# Interface mutations in an antibody Fv modelled against a DUF104 protein

The starting design is an antibody Fv that sits across the strands and adjoining loops of a DUF104 domain-containing protein from Candidatus Thermoplasmatota. All structures and binding effects described here are computed, not measured.

Target sequence: MLELRGIRKGIEVLVRNPDAPHQPARRAVVIRTYPSPSRWCVVRFESGDYAQVEEDQVTTMFEEYRKGRD

Starting design: VH: EVQLVESGGGLVQPGGSLKLSCAASGFTFSSYWMNWVRQAPGKGLEWVAKINTKNRRYDTYYADSVKDRFTISRDDSKNTAYLQMNNLKTEDTAVYYCAREEITETSAIDYWGQGTLVTVSS VL: QTVVTQEPSLTVSPGGTVTLTCGSSTGAIDDAWEVNWVQQKPGQAPRGLIGSTSNRVSGTPARFSGSLLGGKAALTLSGVQPEDEAEYYCLLEYRTDLVFGGGTKLTVL

Modelled complex:
């Protein structure tokens, strides 16, 4: 669930491309979320392009920080 | 010059069917949600259905009042959205608009067609 | 069943300021909800004015501003012009449905 992970409009996230898993995740800002039970959101990348992405493509900065502590 | 042109409206008896078309031009059609919104004579706007893009597998959403009777679809190669309306009822009488929805910060239903009239009457 | 409520009609003098509101029966509207404002002039098709609560569609005059106010969505017109006489609808997305308000008929006198 996007809400339980703190994924909401205005936060910065890292977005991976499942079709190119060797590429580094791209920085983006969450533009729009959908209420439950939706599993995707809209992001804007630093380049100015937009994407509709699934929740499993997205890592919050908090989640990224926690991965570094494990 | 964004343009949306609805067609296919007309007079139909209760229980009948119609298929509406929405021909789009002046923008990258495949990059937008498409919506159908209706307006009964002298009444307000009522959202009917919307359809996502190919990368979200054309996911569809419907108002409860039309669920299981209406089907929204799109053909990106023809820049056209469709509304198949089955088992029509007198309360479905309205002008039907198609409208595009941005996938941006604005996230607005910004451009609308001029509408096509559907009359369901005995 | 969600009901979206708008003032049925409002009157404003040319050059005046008016605020239209949009409330949901399910609770306070916040920045996690999508709010659109749509204008329909008599005998015409609707046009989008504002999406995501406050973001103007390209071509929307700067006198139109959207906001959240006291748990409702608000559309404020500052310096109203005679051509702003129209019906204004809010559109609120909640759960998986989009629900229009009943519309506000704005009269400019």
């Amino acid at each position: 669930m996007l809400e339980l992970r703190g994924i909401r409009k205005g936060i910065e996230v890292l977005v991976r491309n499942p079709d190119a898993p060797h590429q580094p995740a791209r920085r983006a800002v969450v533009i729009r979320t959908y209420p439950s039970p939706s599993r995707w959101c809209v992001v804007r990348f630093e380049s100015g392009d937009y994407a509709q992405v699934e929740e499993d493509q997205v890592t919050t900065m908090f989640e990224e920080y926690r991965k570094g502590r494990d | 010059e964004v343009q949306l042109v609805e067609s296919g409206g007309g007079l139909v008896q209760p229980g009948g069917s119609l298929k509406l078309s929405c021909a789009a031009s002046g923008f990258t059609f495949s990059s937008y949600w498409m919506n159908w919104v209706r307006q009964a004579p002298g009444k307000g706007l009522e959202w009917v259905a919307k359809i996502n893009t190919k990368n979200r597998r054309y996911d569809t959403y419907y108002a409860d009042s039309v669920k299981d009777r209406f089907t929204i679809s799109r053909d990106d190669s023809k820049n056209t959205a469709y509304l198949q309306m089955n088992n029509l009822k007198t309360e479905d009488t309205a002008v039907y608009y198609c409208a595009r929805e941005e996938i941006t910060e604005t996230s607005a239903i910004d451009y609308w067609g001029q509408g096509t009239l559907v009359t369901v009457s005995s | 069943q969600t009901v979206v409520t708008q003032e049925p009609s409002l009157t404003v003098s040319p050059g005046g300021t008016v605020t239209l509101t949009c409330g949901s029966s399910t609770g306070a509207i916040d920045d996690a909800w999508e709010v659109n404002w749509v204008q329909q002039k008599p005998g015409q098709a609707p046009r989008g004015l504002i999406g995501s609560t406050s973001n103007r569609v390209s071509g929307t005059p700067a006198r139109f501003s959207g906001s959240l106010l006291g748990g409702k969505a608000a559309l404020t017109l500052s310096g109203v012009q005679p051509e702003d006489e129209a019906e204004y609808y809010c559109l609120l997305e909640y759960r998986t449905d989009l629900v229009f308000g009943g519309g506000t008929k704005l009269t400019v006198l």

Residues are numbered sequentially along each chain. Heavy-chain W33 and R56 rest against target W40, heavy-chain N52 and T53 hydrogen-bond to target Q52, and CDR-H3 covers target V42, R44 and Y50. Target R32 lies between the chains, forming salt bridges with heavy-chain E101 and light-chain E34 and E93. Each variant is made from and compared with the incumbent, the best design so far.

## Heavy-chain E105D

Heavy-chain E105, in CDR-H3, touches target I31, forms a salt bridge with R44 and hydrogen-bonds to Y50. With aspartate, computed binding goes up, and the variant becomes the incumbent. The shorter acid leaves I31 but keeps both polar interactions and adds a backbone hydrogen bond to Y50, which may help in this setting. Light-chain E34 also switches its salt bridge from target R32 to K9.

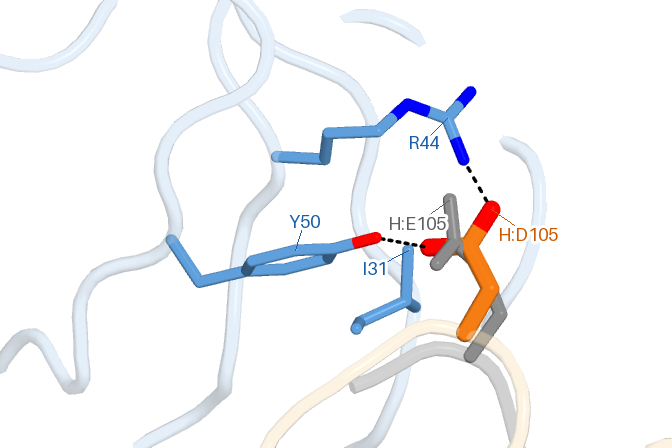
Heavy-chain E105D, with the old side chain in gray, the new one in orange and target I31, R44 and Y50 in blue. Throughout, dashed lines are the polar contacts of just the one model drawn; the text follows the consensus of the predictions, so the two can differ.

## Light-chain E34D

Light-chain E34, in CDR-L1, pairs with target K9 while lying against R32. Shortening it is predicted to diminish binding. Aspartate pairs only with R32, suggesting that glutamate's reach is needed to engage both basic residues.

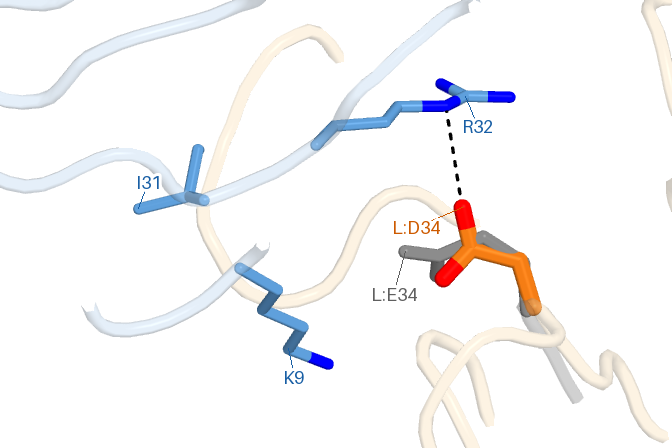
Light-chain E34D beside target K9, I31 and R32.

## Light-chain A32Y

Light-chain A32, also in CDR-L1, has no persistent contact with the target. Tyrosine here is predicted to boost binding and is carried forward. It lies against target E3, I7, R8 and T33, hydrogen-bonding to R8 and the I7 backbone, while light-chain D31 gains a salt bridge to R8. The ring probably extends the interface over a surface that alanine cannot reach.

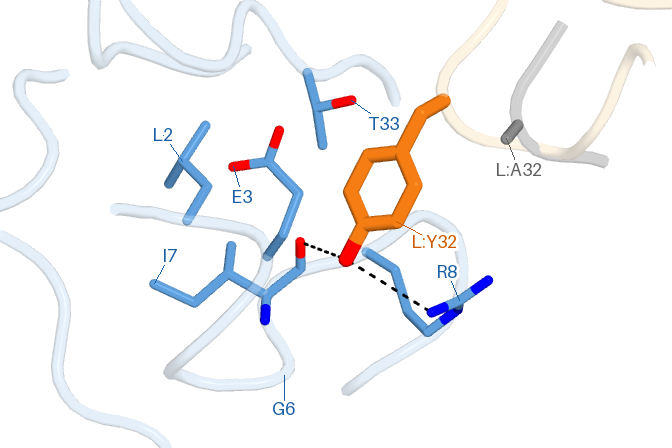
Light-chain A32Y among target E3, I7, R8 and T33.

## Light-chain Y32D

Aspartate replaces the tyrosine spanning target E3, I7, R8 and T33. Computed binding goes down, so tyrosine stays. The acid pairs with R8, but the salt bridges from light-chain D31 to target R8 and light-chain E34 to target K9 disappear. A charge pair seems a poor substitute for broad aromatic contact.

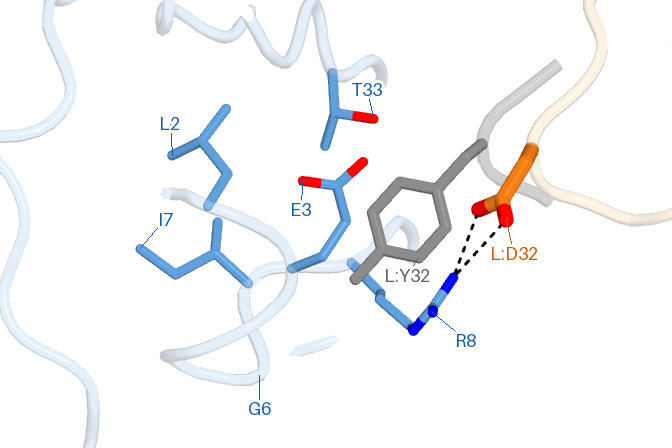
Light-chain Y32D among target E3, I7, R8 and T33.

## Heavy-chain S107D

Heavy-chain S107, in CDR-H3, sits against target R32. The change to aspartate lowers computed binding, despite a new salt bridge to that arginine. Other binder acids already surround R32, so another may cost more in repulsion and lost hydration than it returns.

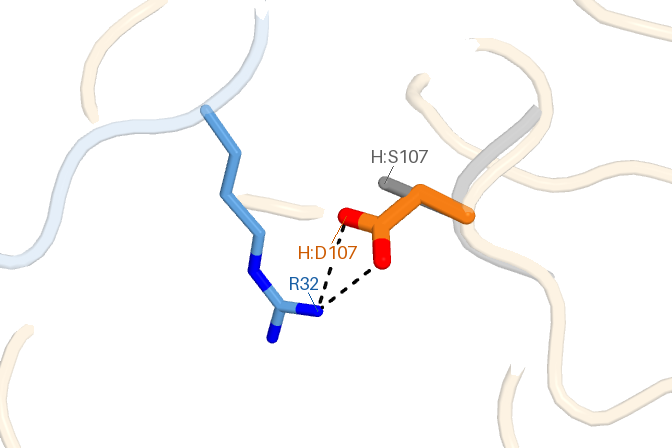
Heavy-chain S107D next to target R32.

## Light-chain R95N

Light-chain R95, in CDR-L3, pairs with target E3 and touches S36, hydrogen-bonding to its backbone. Asparagine raises computed binding and enters the incumbent. It gives up the salt bridge but hydrogen-bonds to target S38 and the backbone of P35 and S36, while light-chain Y94 settles against P35. A compact amide appears to match this loop better than a long, flexible cation.

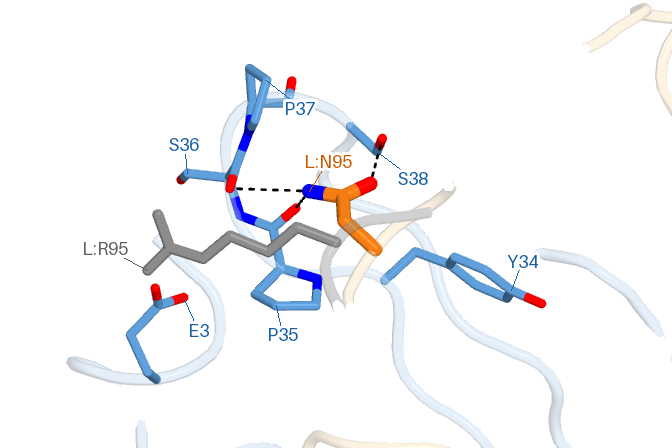
Light-chain R95N with target E3 and Y34 through S38.

## Light-chain N95L

Leucine replaces the asparagine bonded to target P35, S36 and S38. The mutation is predicted to diminish binding. Leucine touches P35, but the loop hydrogen bonds vanish, as does the contact made by light-chain Y94. Since the two side chains are similar in size, polarity is the likely difference.

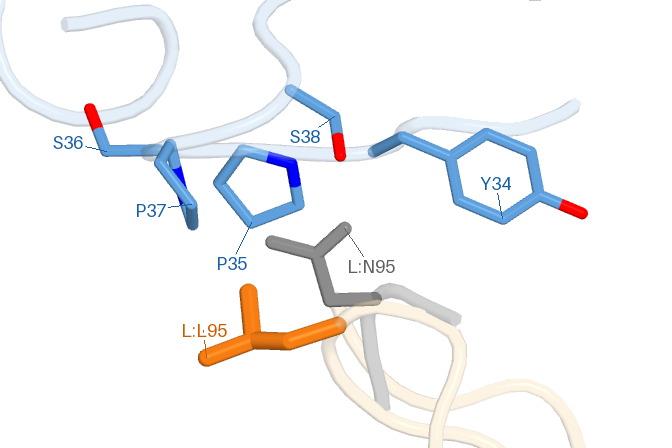
Light-chain N95L beside target Y34 through S38.

## Heavy-chain R56K

Heavy-chain R56, in CDR-H2, lies along target W40 and Q52 and forms a salt bridge with E54. With lysine, computed binding is essentially unchanged, and the incumbent keeps arginine. Lysine preserves the same contacts, so either long cation seems adequate.

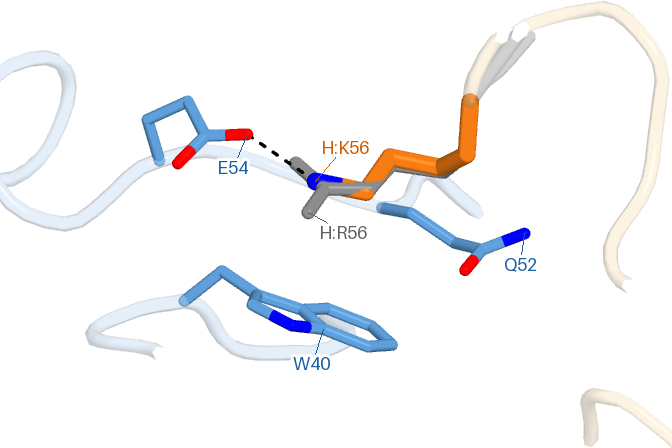
Heavy-chain R56K with target W40, Q52 and E54.

## Heavy-chain R56L

The same arginine, in contact with target W40, Q52 and E54, becomes leucine. Computed binding falls. In a shifted pose, leucine meets target V42, Y50, A51 and Q52, and heavy-chain W33 parts from target Y34, W40 and Q52. The missing salt bridge may have helped to position this side of the interface.

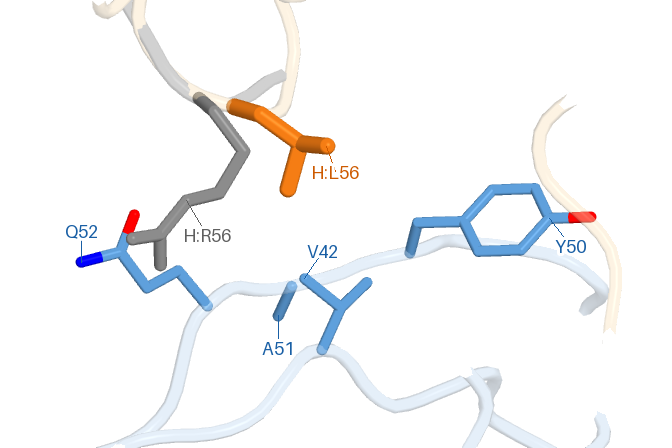
Heavy-chain R56L near target V42, Y50, A51 and Q52, with the old binder superposed on the new pose.

## Heavy-chain N55S with light-chain Y32D/N95G

Heavy-chain N55 only grazes target Q52, whereas light-chain Y32 covers target E3, R8 and T33 and light-chain N95 bonds to the target's P35–S38 loop. Together, the mutations are predicted to diminish binding. Serine remains peripheral, aspartate sits near the like-charged target E3, and glycine merely brushes target Y34. The light-chain losses are plausible causes, although their shares cannot be separated.

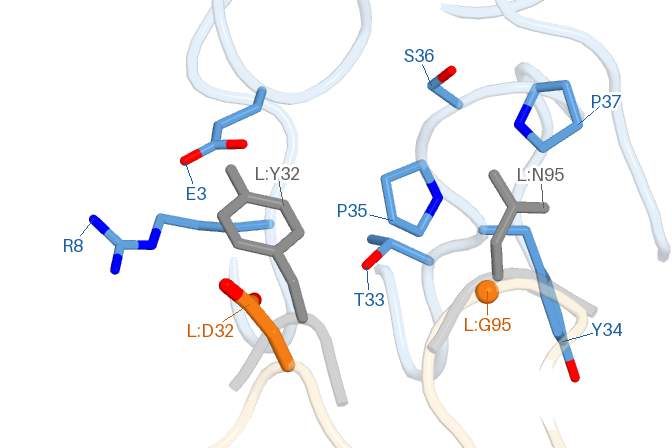
Light-chain Y32D/N95G with target E3, R8 and T33 through P37.

## Heavy-chain S107R

In the incumbent, heavy-chain S107 both touches and hydrogen-bonds to target R32. Computed binding drops sharply with arginine. The new side chain hardly engages R32, and light-chain E93 loses its hold on target Y34. A bulky cation probably fits poorly beside the target's own arginine, for reasons of both space and charge.

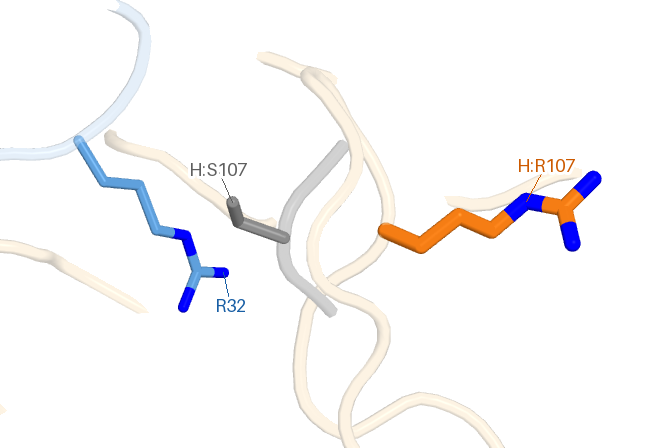
Heavy-chain S107R next to target R32.

## Heavy-chain R56I

Isoleucine replaces the arginine that lies along target W40 and Q52 and pairs with E54. This is predicted to diminish binding greatly. Isoleucine still touches W40 and Q52, and heavy-chain R57 takes over E54, but heavy-chain W33 leaves W40 and Q52 and heavy-chain N52 loses its hydrogen bond. As with leucine, removing the long cation seems to unsettle its neighbours. The contacts do not clearly explain the larger penalty.

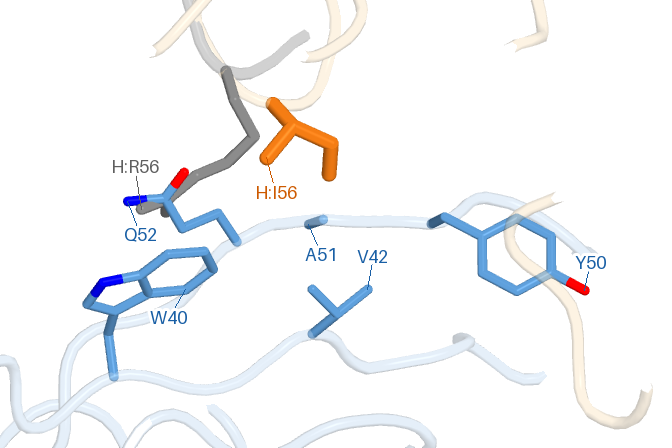
Heavy-chain R56I near target W40, V42, Y50 and Q52, with the old binder superposed on the new pose.

## Heavy-chain D105E

Heavy-chain D105, which pairs with target R44 and hydrogen-bonds to Y50, reverts to glutamate. Computed binding holds about level, and aspartate is retained. Glutamate keeps both interactions and regains target I31. The earlier advantage of aspartate therefore seems to depend on the surrounding design.

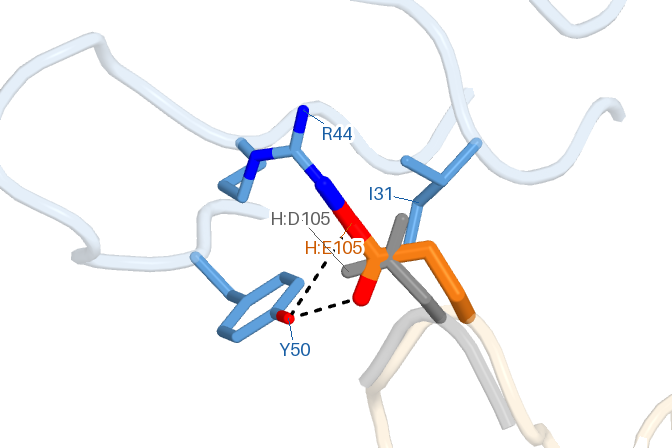
Heavy-chain D105E with target I31, R44 and Y50.

## Light-chain S52E

Light-chain S52, in CDR-L2, hydrogen-bonds to target K9. When it becomes glutamate, computed binding goes down. Salt bridges form with target K9 and R32, but heavy-chain S107 loses R32 and light-chain E93 loses its hydrogen bond to target Y34. The added acid may compete with the existing network around R32.

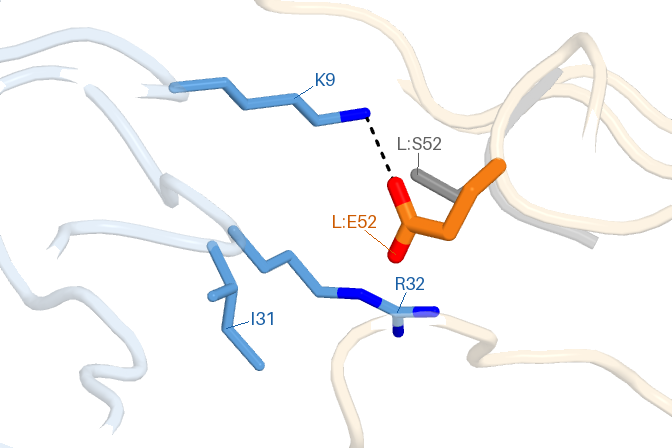
Light-chain S52E beside target K9, I31 and R32.

## Heavy-chain N55S/S107G with light-chain W33Y

Heavy-chain N55 and light-chain W33 make only glancing contact with target Q52 and K9, respectively, while heavy-chain S107 hydrogen-bonds to target R32. The combination is predicted to boost binding and becomes the incumbent. The new serine and tyrosine remain peripheral, and glycine bonds to R32 through its backbone. Heavy-chain W33 gains contact with target V42, although light-chain S52 loses its bond to K9. Glycine may ease crowding around R32, but no single mutation can be credited.

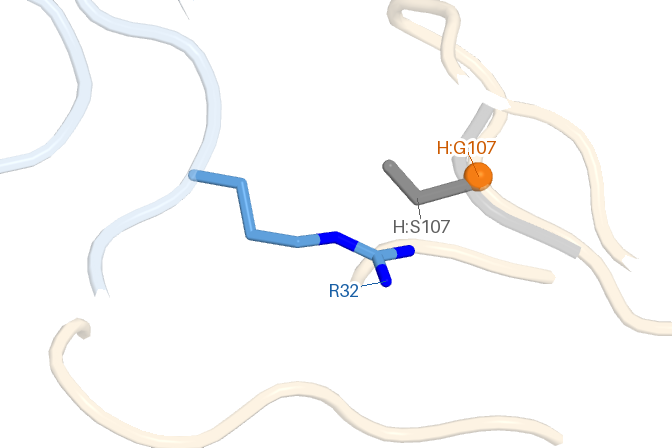
Heavy-chain S107G next to target R32.

## Heavy-chain T104S with light-chain Y32D/N95D

Heavy-chain T104 rests on target Y50, light-chain Y32 covers target E3, R8 and T33, and light-chain N95 bonds to target P35, S36 and S38. With all three replaced, computed binding declines, and the incumbent stands. Serine still touches Y50, but light-chain D32 finds no lasting partner, and light-chain D95 hydrogen-bonds only to the S36 backbone. Losing the tyrosine probably contributes, since Y32D alone also lowers computed binding.

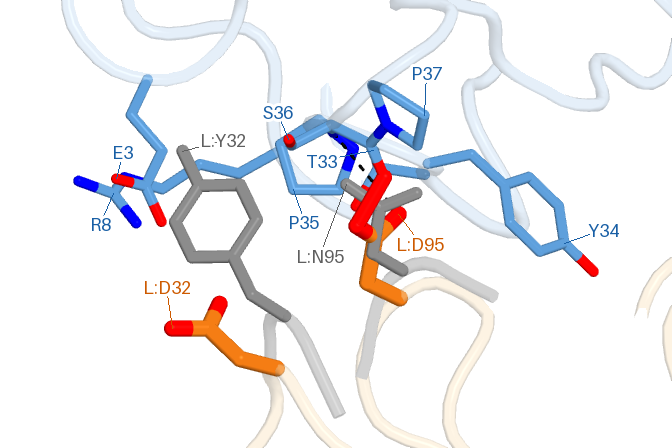
Light-chain Y32D/N95D with target E3, R8 and T33 through P37.

## Heavy-chain N55S/E105D/S107G with light-chain A32Y/W33Y/R95N

The best design of the series carries these mutations. Its computed binding is far above that of the starting design, and its interface is predicted with confidence.

Final design: VH: EVQLVESGGGLVQPGGSLKLSCAASGFTFSSYWMNWVRQAPGKGLEWVAKINTKSRRYDTYYADSVKDRFTISRDDSKNTAYLQMNNLKTEDTAVYYCAREEITDTGAIDYWGQGTLVTVSS VL: QTVVTQEPSLTVSPGGTVTLTCGSSTGAIDDYYEVNWVQQKPGQAPRGLIGSTSNRVSGTPARFSGSLLGGKAALTLSGVQPEDEAEYYCLLEYNTDLVFGGGTKLTVL

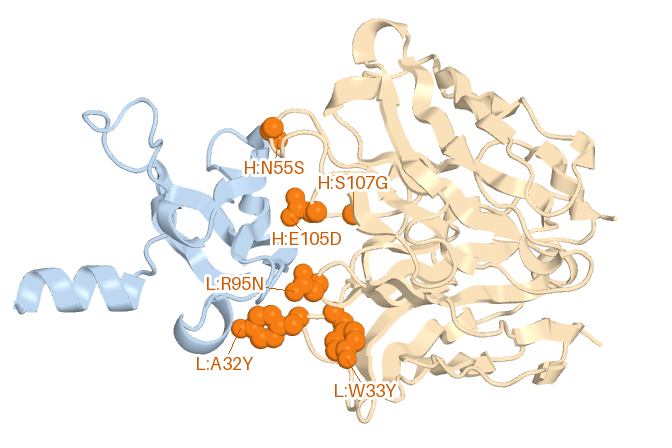
The final complex, with the target in pale blue, the binder in pale orange and side chains that differ from the start as orange spheres.

## What the predictions favor

On the target's strands, the predictions favor nonpolar contact bordered by complementary charges. Heavy-chain W33 and I103 cover the surface around target W40, V42 and Q52, although neither is varied here. Heavy-chain position 56 suits arginine or lysine facing target E54, and heavy-chain position 105 accepts either acid facing target R44 and Y50.

Along the target's loops, the preferred light-chain residues are tyrosine at 32 for broad contact near target R8, glutamate at 34 to reach target K9 and R32, and asparagine at 95 to hydrogen-bond with the P35–S38 loop. Target R32 appears well served by heavy-chain E101 and light-chain E34 and E93, with a small, uncharged residue at heavy-chain 107.

The predictions disfavor additional acids or a bulky cation around target R32, branched hydrophobic residues at heavy-chain 56, leucine at light-chain 95 and aspartate at light-chain 32 or 34. On this surface, a new salt bridge is not enough to raise computed binding if it crowds or displaces the contacts already in place.